# Reviewing a minibinder against a Myxococcales GFA family protein

The binder covered a surface made of strands, several loops and a short helix on a GFA family protein from a Myxococcales bacterium. Exposed nonpolar side chains lay there among histidines and acidic residues. All structures and binding effects described here were computed, not measured.

Target sequence: MTNPDSSEPRTFHGGCHCGGLRVEADLSIEHPPHPHAAPIRCNCTFCRKRGAVTMMITPRDFRVVHDETETRYAPHPEIGYYAFCGRCGVHVYGAGHLAEVGGDFVSINIDVLEDVPREKVTVAVLDGRGETWSIVGSGPLLG

Starting sequence of the 85-residue binder: GIKEIMEEYFGLSEEDAEKFYKRLMEIIDDAVEKGKSKEELIKALRKEIAKILKEKGISVDNVYVKLGILLIFKVLLKAFKKKQQ

Modelled complex:
Amino acid sequence: MTNPDSSEPRTFHGGCHCGGLRVEADLSIEHPPHPHAAPIRCNCTFCRKRGAVTMMITPRDFRVVHDETETRYAPHPEIGYYAFCGRCGVHVYGAGHLAEVGGDFVSINIDVLEDVPREKVTVAVLDGRGETWSIVGSGPLLG
Amino acid sequence: GIKEIMEEYFGLSEEDAEKFYKRLMEIIDDAVEKGKSKEELIKALRKEIAKILKEKGISVDNVYVKLGILLIFKVLLKAFKKKQQ
């Protein structure tokens, strides 16, 4: 049972390096409501190559506020895609929809967001390499 | 695996996770046997997963449930590809 004194969500602003793709996200980043709703780093080879720490949110908590340069990579287009800036290469978010099961979601790269209180953010390591998909470690947001 | 995802993300008992794992793998095995496409398999899996969530009253409004669903698809699609070989 998680702590019922859940934190108030806060709006964060951010985007890629060149400004061509900018977003907003409403996150409870310091006190996520569930261990698997925390900021995560997956240890699978794809996620290690990408280097992203992401947080799962619903689409109502996410907005693209400027899109000049969005480019999508969709290795499984039936499920979703990863969005990055085609000009500067920075990964910004992923999105997917599993409409029959109500699985619409956004996964935000929290390192593109401004003013994240990094010292107060705990990142969970998700075991994709071992395919258990369990939390196998945790630590502070780095970088 | 699938059973751990069901337990950790959906909050299912070990018994229920085993039961639902078997139901999902039956769909995989049927798809392999009948030569179904990836698209046909995804449609069948979506329907079965929705049924499971409804049977157990699991809310898809919780982002950790959404993540669990995504991870289950990742594992099942990999299993399908492997069994076709």
């Amino acid at each position: 049972m998680t702590n019922p004194d859940s934190s108030e969500p806060r709006t964060f602003h951010g985007g890629c390096h060149c400004g061509g793709l900018r977003v907003e996200a409403d996150l409870s980043i310091e006190h996520p409501p569930h261990p698997h709703a925390a900021p995560i780093r997956c240890n699978c080879t794809f996620c290690r190559k990408r280097g992203a720490v992401t947080m799962m949110i619903t689409p109502r908590d996410f907005r693209v506020v400027h899109d000049e340069t969005e480019t999508r990579y969709a290795p499984h287009p039936e499920i979703g895609y990863y969005a990055f800036c085609g000009r500067c290469g920075v990964h910004v978010y992923g999105a997917g929809h599993l409409a029959e099961v109500g699985g619409d979601f956004v996964s935000i790269n929290i390192d593109v967001l401004e003013d994240v209180p990094r010292e107060k953010v705990t990142v969970a390591v998700l075991d994709g390499r071992g395919e258990t998909w369990s939390i196998v470690g945790s630590g502070p947001l780095l970088g | 695996g699938i059973k751990e995802i069901m337990e950790e993300y959906f909050g299912l008992s070990e018994e229920d996770a085993e039961k639902f794992y078997k139901r999902l793998m039956e769909i995989i095995d049927d798809a392999v046997e009948k030569g179904k496409s990836k698209e046909e398999l995804i449609k069948a899996l979506r329907k079965e997963i929705a049924k499971i969530l409804k049977e157990k009253g699991i809310s898809v409004d919780n982002v950790y449930v959404k993540l669990g669903i995504l991870l289950i698809f990742k594992v099942l699609l990999k299993a399908f590809k492997k069994k076709q070989q």

The binder's fourth helix ran across target Met56, Phe105 and Trp133. Its third helix faced target Glu78 and the stretch from Leu98 to Val101, while its first lay near target His36 and Trp133. Each mutant was built on, and compared with, the best design so far.

## 1. p.Lys66Glu

Binder Lys66 hydrogen-bonded to the backbone of target Gly102 and Asp104 and rested on Phe105. With glutamate there, predicted binding was greatly reduced, and no reliable complex emerged. A negative charge was probably unwelcome beside backbone carbonyls and an aspartate.

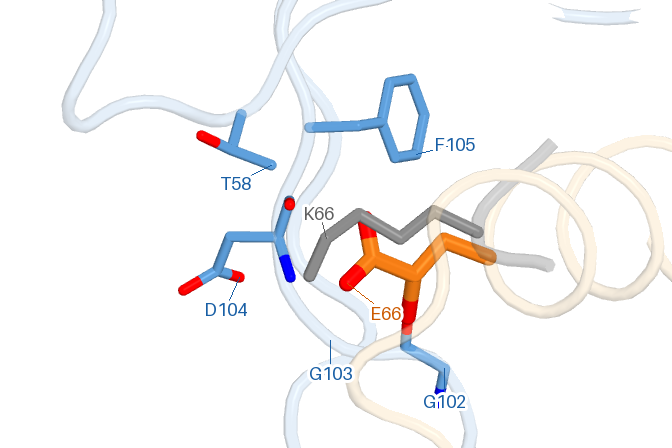
The p.Lys66Glu change near target Gly102, Asp104 and Phe105, with the old side chain gray, the new one orange and target residues blue. Dashes in these pictures mark polar contacts in a single prediction; a bond that most other predictions lack is treated as absent in the text.

## 2. p.Arg46Gln

Binder Arg46 formed a salt bridge with target Glu100 and hydrogen bonds to the backbone of Glu78 and His97. The mutant came out far ahead in the prediction, and the change was kept. Gln46 lay against target Leu98, Glu100 and Val101, bonding to the backbone of the last two. Its shorter, neutral side chain apparently suited this helix better than a charge pair did.

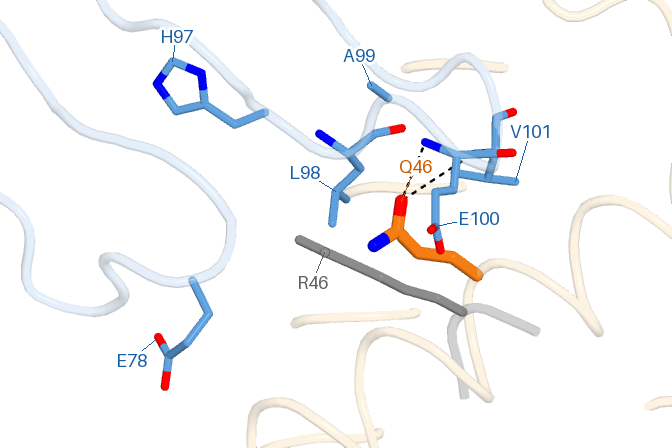
The p.Arg46Gln change with target Glu78 and His97 through Val101.

## 3. p.Leu67Trp

Binder Leu67 sat on target Met56. Predicted affinity decreased sharply with tryptophan. The complex could not be modelled with confidence, so the explanation is tentative: the double ring may have been too large for the space.

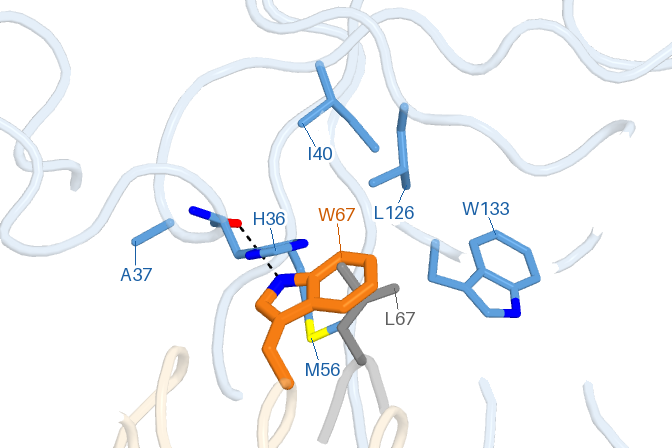
The p.Leu67Trp change among target His36, Ile40, Met56, Leu126 and Trp133.

## 4. p.Lys43Arg and p.Val63Phe

Binder Lys43 leaned on target Glu100, and Val63 nestled against target Ala37, Met56 and Ile57. The predicted effect was strongly negative. Arg43 only grazed Glu100, Phe63 traded Ile57 for Thr58, and binder Lys38 lost a salt bridge to target Glu78. Crowding by the ring was plausible, although neither change was tested alone.

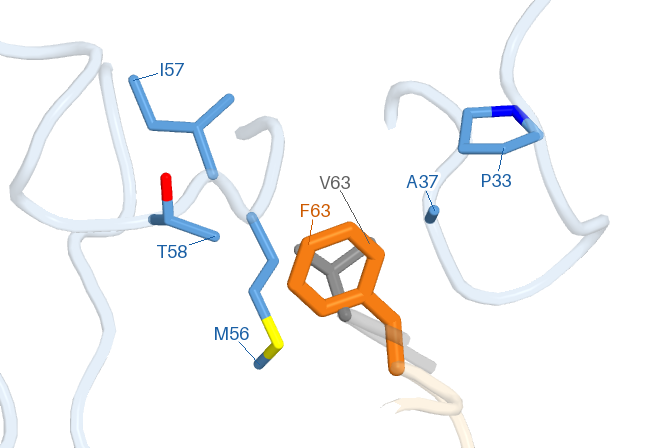
The p.Val63Phe change beside target Ala37, Met56, Ile57 and Thr58.

## 5. p.Lys66Leu

This mutant replaced the binder lysine that bonded to the backbone of target Gly102 and Asp104. Predicted binding was essentially unchanged, and lysine stayed. Leu66 rested on target Gly103, while binder Gln46 gained a bond to the backbone of target Ala99. The lysine's hydrogen bonds thus seemed dispensable, suggesting that glutamate's earlier trouble came from its charge.

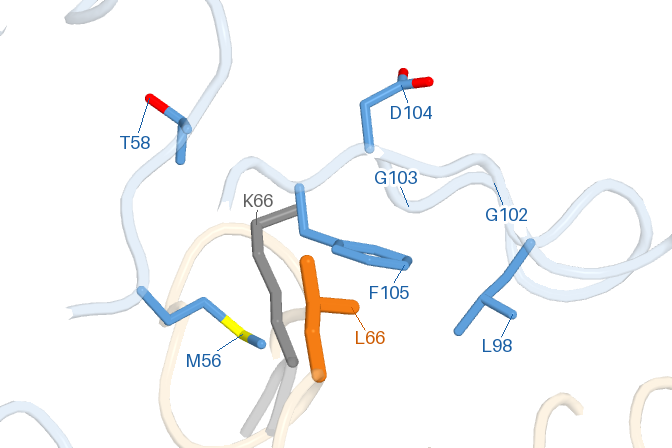
The p.Lys66Leu change with target Gly102 through Phe105.

## 6. p.Ile42Val and p.Val60Pro

Binder Ile42 touched target Glu78, and Val60, in the loop before the fourth helix, touched target Gly102. Predicted binding was improved, and both changes were carried forward. The new residues kept the same partners, so contacts did not explain the gain. Proline may have stiffened the loop, but its contribution was not isolated.

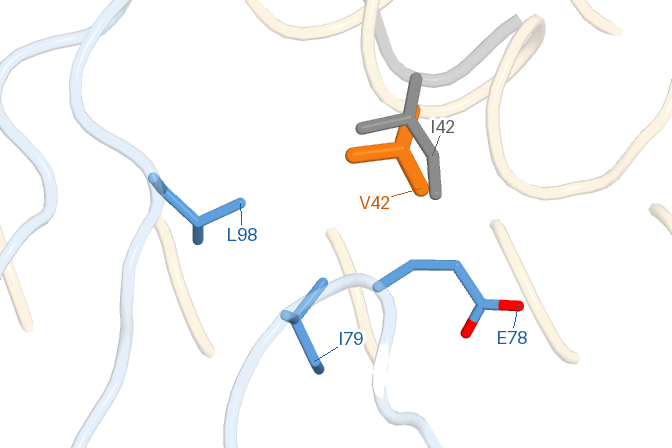
The p.Ile42Val change near target Glu78, Ile79 and Leu98.

## 7. p.Val63Leu and p.Val75Gln

Binder Val63 met target Ala37, Met56 and Ile57, whereas Val75 just brushed target Trp133. This pair fell far behind in the prediction. Leu63 left Ala37 and reached Thr58 and Phe105, and Gln75 found no lasting partner. The binder shifted, separating its Ile5 from target Trp133. A longer side chain at 63 may have displaced it, though the glutamine could have contributed.

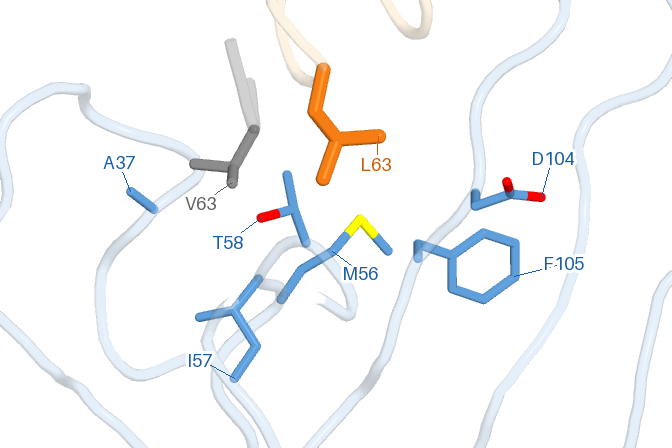
The p.Val63Leu change among target Ala37, Met56, Ile57, Thr58 and Phe105.

## 8. p.Lys74Leu and p.Leu76Ala

Binder Lys74 lay on target Trp133, while binder Leu76 had no consistent target contact. Predicted affinity increased, and this mutant became the best design so far. Leu74 settled against target His76, as did binder Leu77, and Ala76 remained out of contact. Nonpolar cover for the histidine ring was a likely benefit, although the alanine might have helped indirectly.

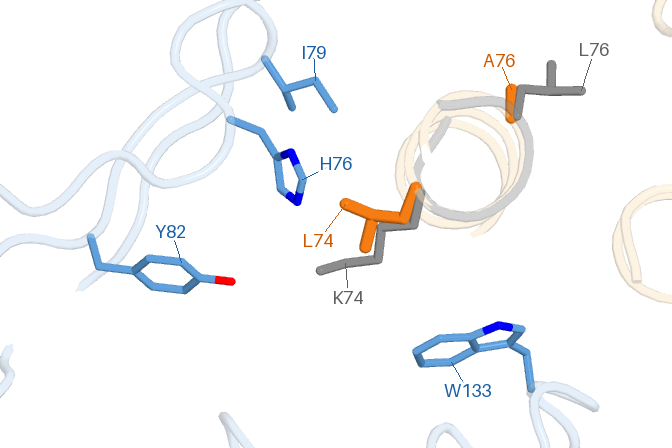
The p.Lys74Leu and p.Leu76Ala changes, with target His76, Ile79 and Trp133.

## 9. p.Lys38Phe and p.Val75Ile

Binder Lys38 rested against target Glu78, and Val75 skimmed target Trp133. Together the changes reduced predicted binding. Both replacements kept those contacts, but binder Lys66 lost touch with target Thr58. Removing a positive charge beside a glutamate offered one possible explanation.

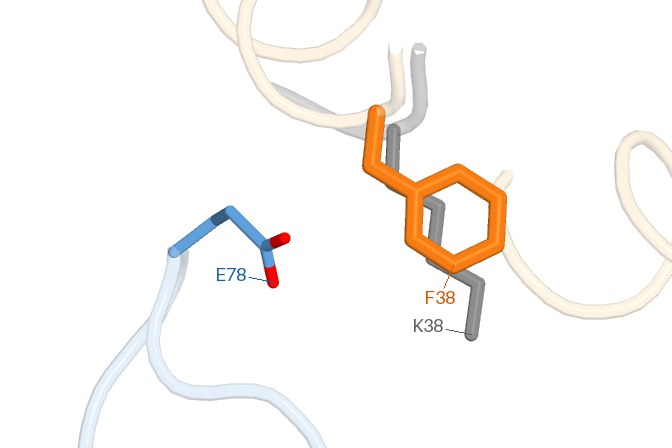
The p.Lys38Phe change next to target Glu78.

## 10. p.Tyr9Gln and p.Lys43Asn

Binder Tyr9 lay on target His36 and hydrogen-bonded to the Trp133 backbone; Lys43 by now scarcely reached target Glu100. The predicted effect was neutral, and neither change was adopted. Gln9 preserved the tyrosine's contacts and added a hydrogen bond to His36, while Asn43 stayed marginal. An amide could apparently stand in for the phenol.

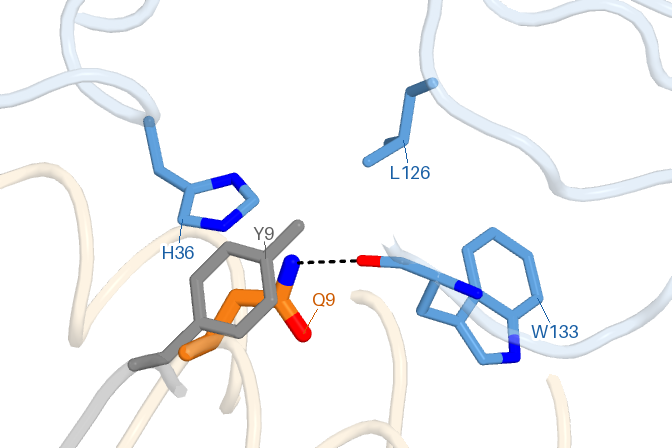
The p.Tyr9Gln change with target His36, Leu126 and Trp133.

## 11. p.Leu67Phe and p.Leu71Val

Binder Leu67 covered target Met56, and Leu71 touched target Trp133. The mutant drew level in the prediction, so both leucines remained. Phe67 extended to target Ile40 and Leu126 as well as Met56, and Val71 still met Trp133. There seemed to be room for a single ring at 67, though any gain might have been offset by the smaller valine.

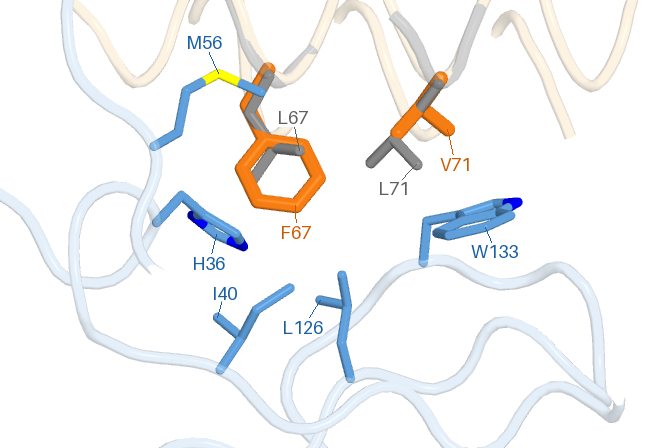
The p.Leu67Phe and p.Leu71Val changes near target Ile40, Met56, Leu126 and Trp133.

## 12. p.Tyr9Phe and p.Val63Gln

Binder Tyr9 contacted target His36 and bonded to the Trp133 backbone, while Val63 fitted against target Ala37, Met56 and Ile57. Predicted affinity decreased steeply. Phe9 kept His36 and reached Leu126 but lacked the hydroxyl for the bond, and Gln63 lost Ala37. Either could have been costly. Every larger replacement for Val63 had accompanied a large predicted loss, hinting at a tight site, though always alongside another change.

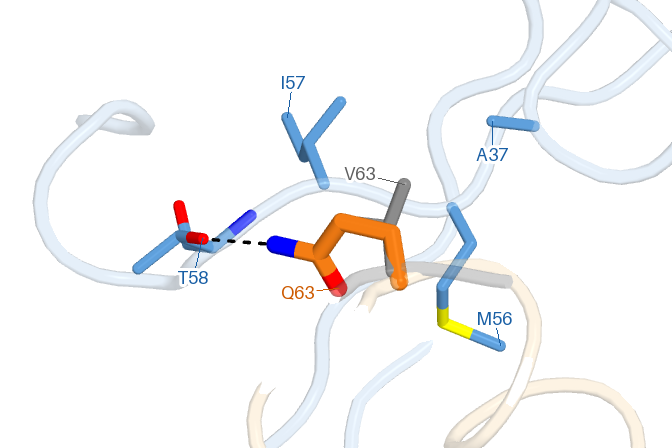
The p.Val63Gln change beside target Ala37, Met56 and Ile57.

## 13. p.Pro60Glu and p.Lys66Tyr

Binder Pro60 touched target Gly102, and Lys66 lay on target Thr58 while bonding to the Gly102 and Asp104 backbone. The predicted effect was heavily negative, with no trustworthy placement of the binder. An added negative charge near this acidic region, a bulky ring at 66 or a loosened loop could each have been responsible.

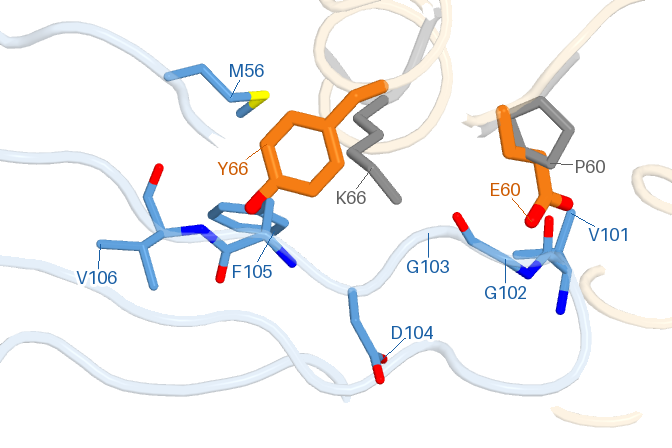
The p.Pro60Glu and p.Lys66Tyr changes laid onto the earlier design's pose, with target Val101 through Phe105.

## 14. p.Gln46Tyr and p.Phe73Ile

Binder Gln46 bonded to the backbone of target Glu100 and Val101, and Phe73 spanned target Ile79 and Leu98. The mutant came out behind in the prediction. Tyr46 lay against Leu98, Ala99 and Val101 without those bonds, and Ile73 reached only Ile79. Losing the amide, the ring's reach or both probably accounted for the decline.

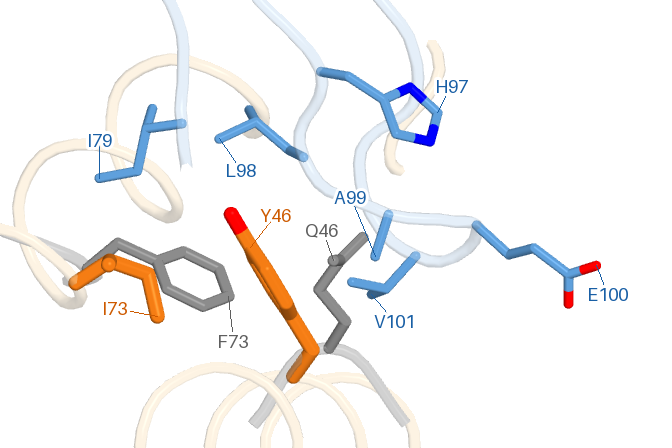
The p.Gln46Tyr and p.Phe73Ile changes with target Ile79 and Leu98 through Val101.

## 15. p.Glu8Asp and p.Ile69Thr

Binder Glu8 touched target His36 and hydrogen-bonded to Ser134, while Ile69 sat on target Val101. Predicted binding was much reduced. Asp8, apparently too short, hardly reached either partner. Thr69 contacted Leu98 and Val101 but brought a hydroxyl into nonpolar surroundings, and binder Gln46 lost its bond to Val101. The two effects could not be separated.

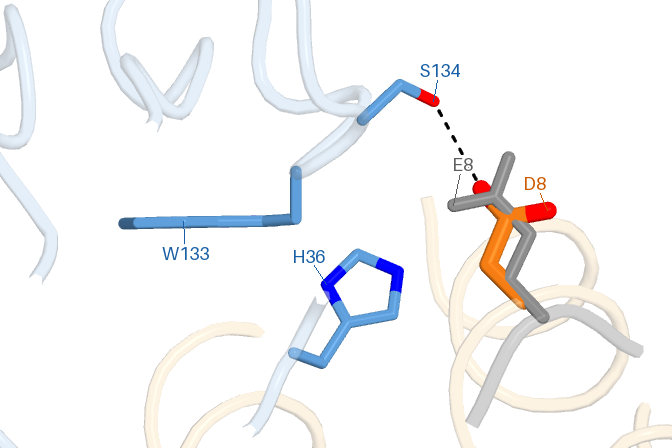
The p.Glu8Asp change near target His36, Trp133 and Ser134.

## 16. p.Leu53Arg and p.Lys78Leu

Binder Leu53 lightly touched target Val101, and binder Lys78 formed a salt bridge with target Glu131. A large decrease in predicted affinity followed. Arg53 bonded to the Val101 backbone, but binder Gln46 lost its bonds to that helix, and Leu78 could not pair with Glu131. The new bond seemed poor compensation for what was given up.

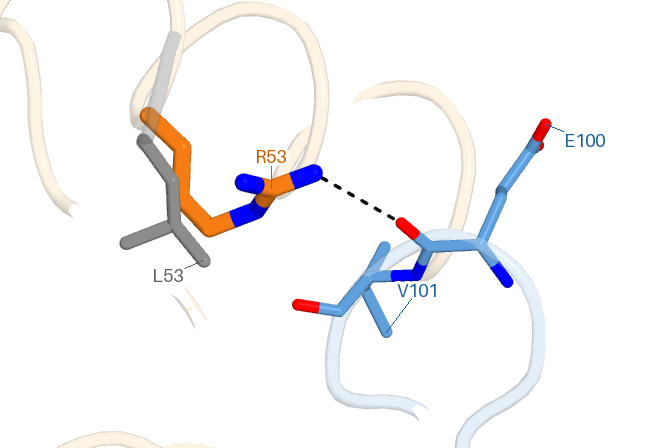
The p.Leu53Arg change beside target Glu100 and Val101.

## 17. p.Leu71Asp and p.Phe73Leu

Binder Leu71 rested on target Trp133, and Phe73 covered target Ile79 and Leu98. The prediction put this mutant far behind. Asp71 made only slight contact with Trp133, Leu73 missed Leu98, and binder Tyr9 and Gln46 lost bonds to the target backbone. Since valine had been tolerated at 71, placing a charge against the tryptophan was a likely cost, alongside the lost ring at 73.

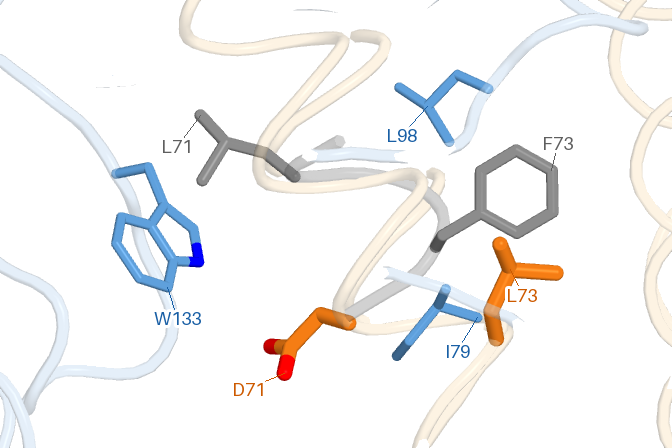
The p.Leu71Asp and p.Phe73Leu changes with target Ile79, Leu98 and Trp133.

## The final design and what the target favored

The best design overall came from mutant 8 and carried p.Ile42Val, p.Arg46Gln, p.Val60Pro, p.Lys74Leu and p.Leu76Ala. Its interface was modelled with confidence, and its predicted binding was greatly improved over the start.

Final sequence: GIKEIMEEYFGLSEEDAEKFYKRLMEIIDDAVEKGKSKEELVKALQKEIAKILKEKGISPDNVYVKLGILLIFLVALKAFKKKQQ

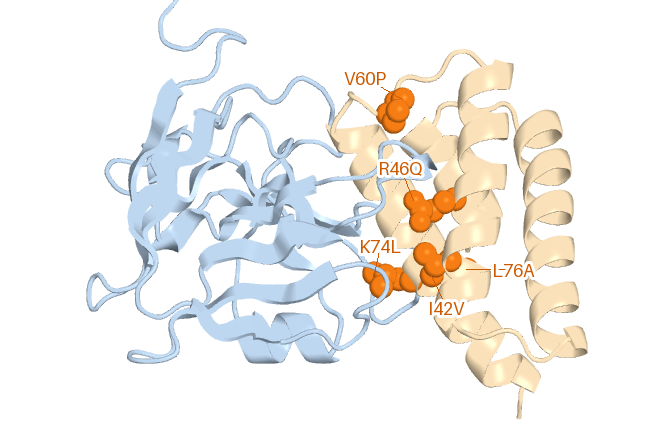
The whole final complex, with the target pale blue, the binder pale orange and side chains that differ from the start as orange spheres.

The predictions favored a nonpolar face on the binder's fourth helix, sized to the target. That meant a small valine at 63 against target Ala37, Met56 and Ile57, leucine or phenylalanine at 67 over Met56, and an aliphatic residue at 71 on Trp133. Phenylalanine at 73 bridged target Ile79 and Leu98, and leucine at 74 covered target His76.

Among polar residues, the clearest predicted preference was glutamine at binder position 46, bonding to the backbone of target Glu100 and Val101. Position 9 accepted tyrosine or glutamine, each bonding to the target Trp133 backbone, and position 66 accepted lysine or leucine. Evidence from paired changes also favored keeping binder Glu8, Val42, Pro60 and Ile69, along with Lys38 and Lys78 opposite target glutamates.

The predictions argued most directly against glutamate at binder position 66 and tryptophan at 67. Less conclusively, they disfavored enlarging Val63, putting a charge at 71, shrinking Phe73 or disturbing the hydrogen bonds of Gln46.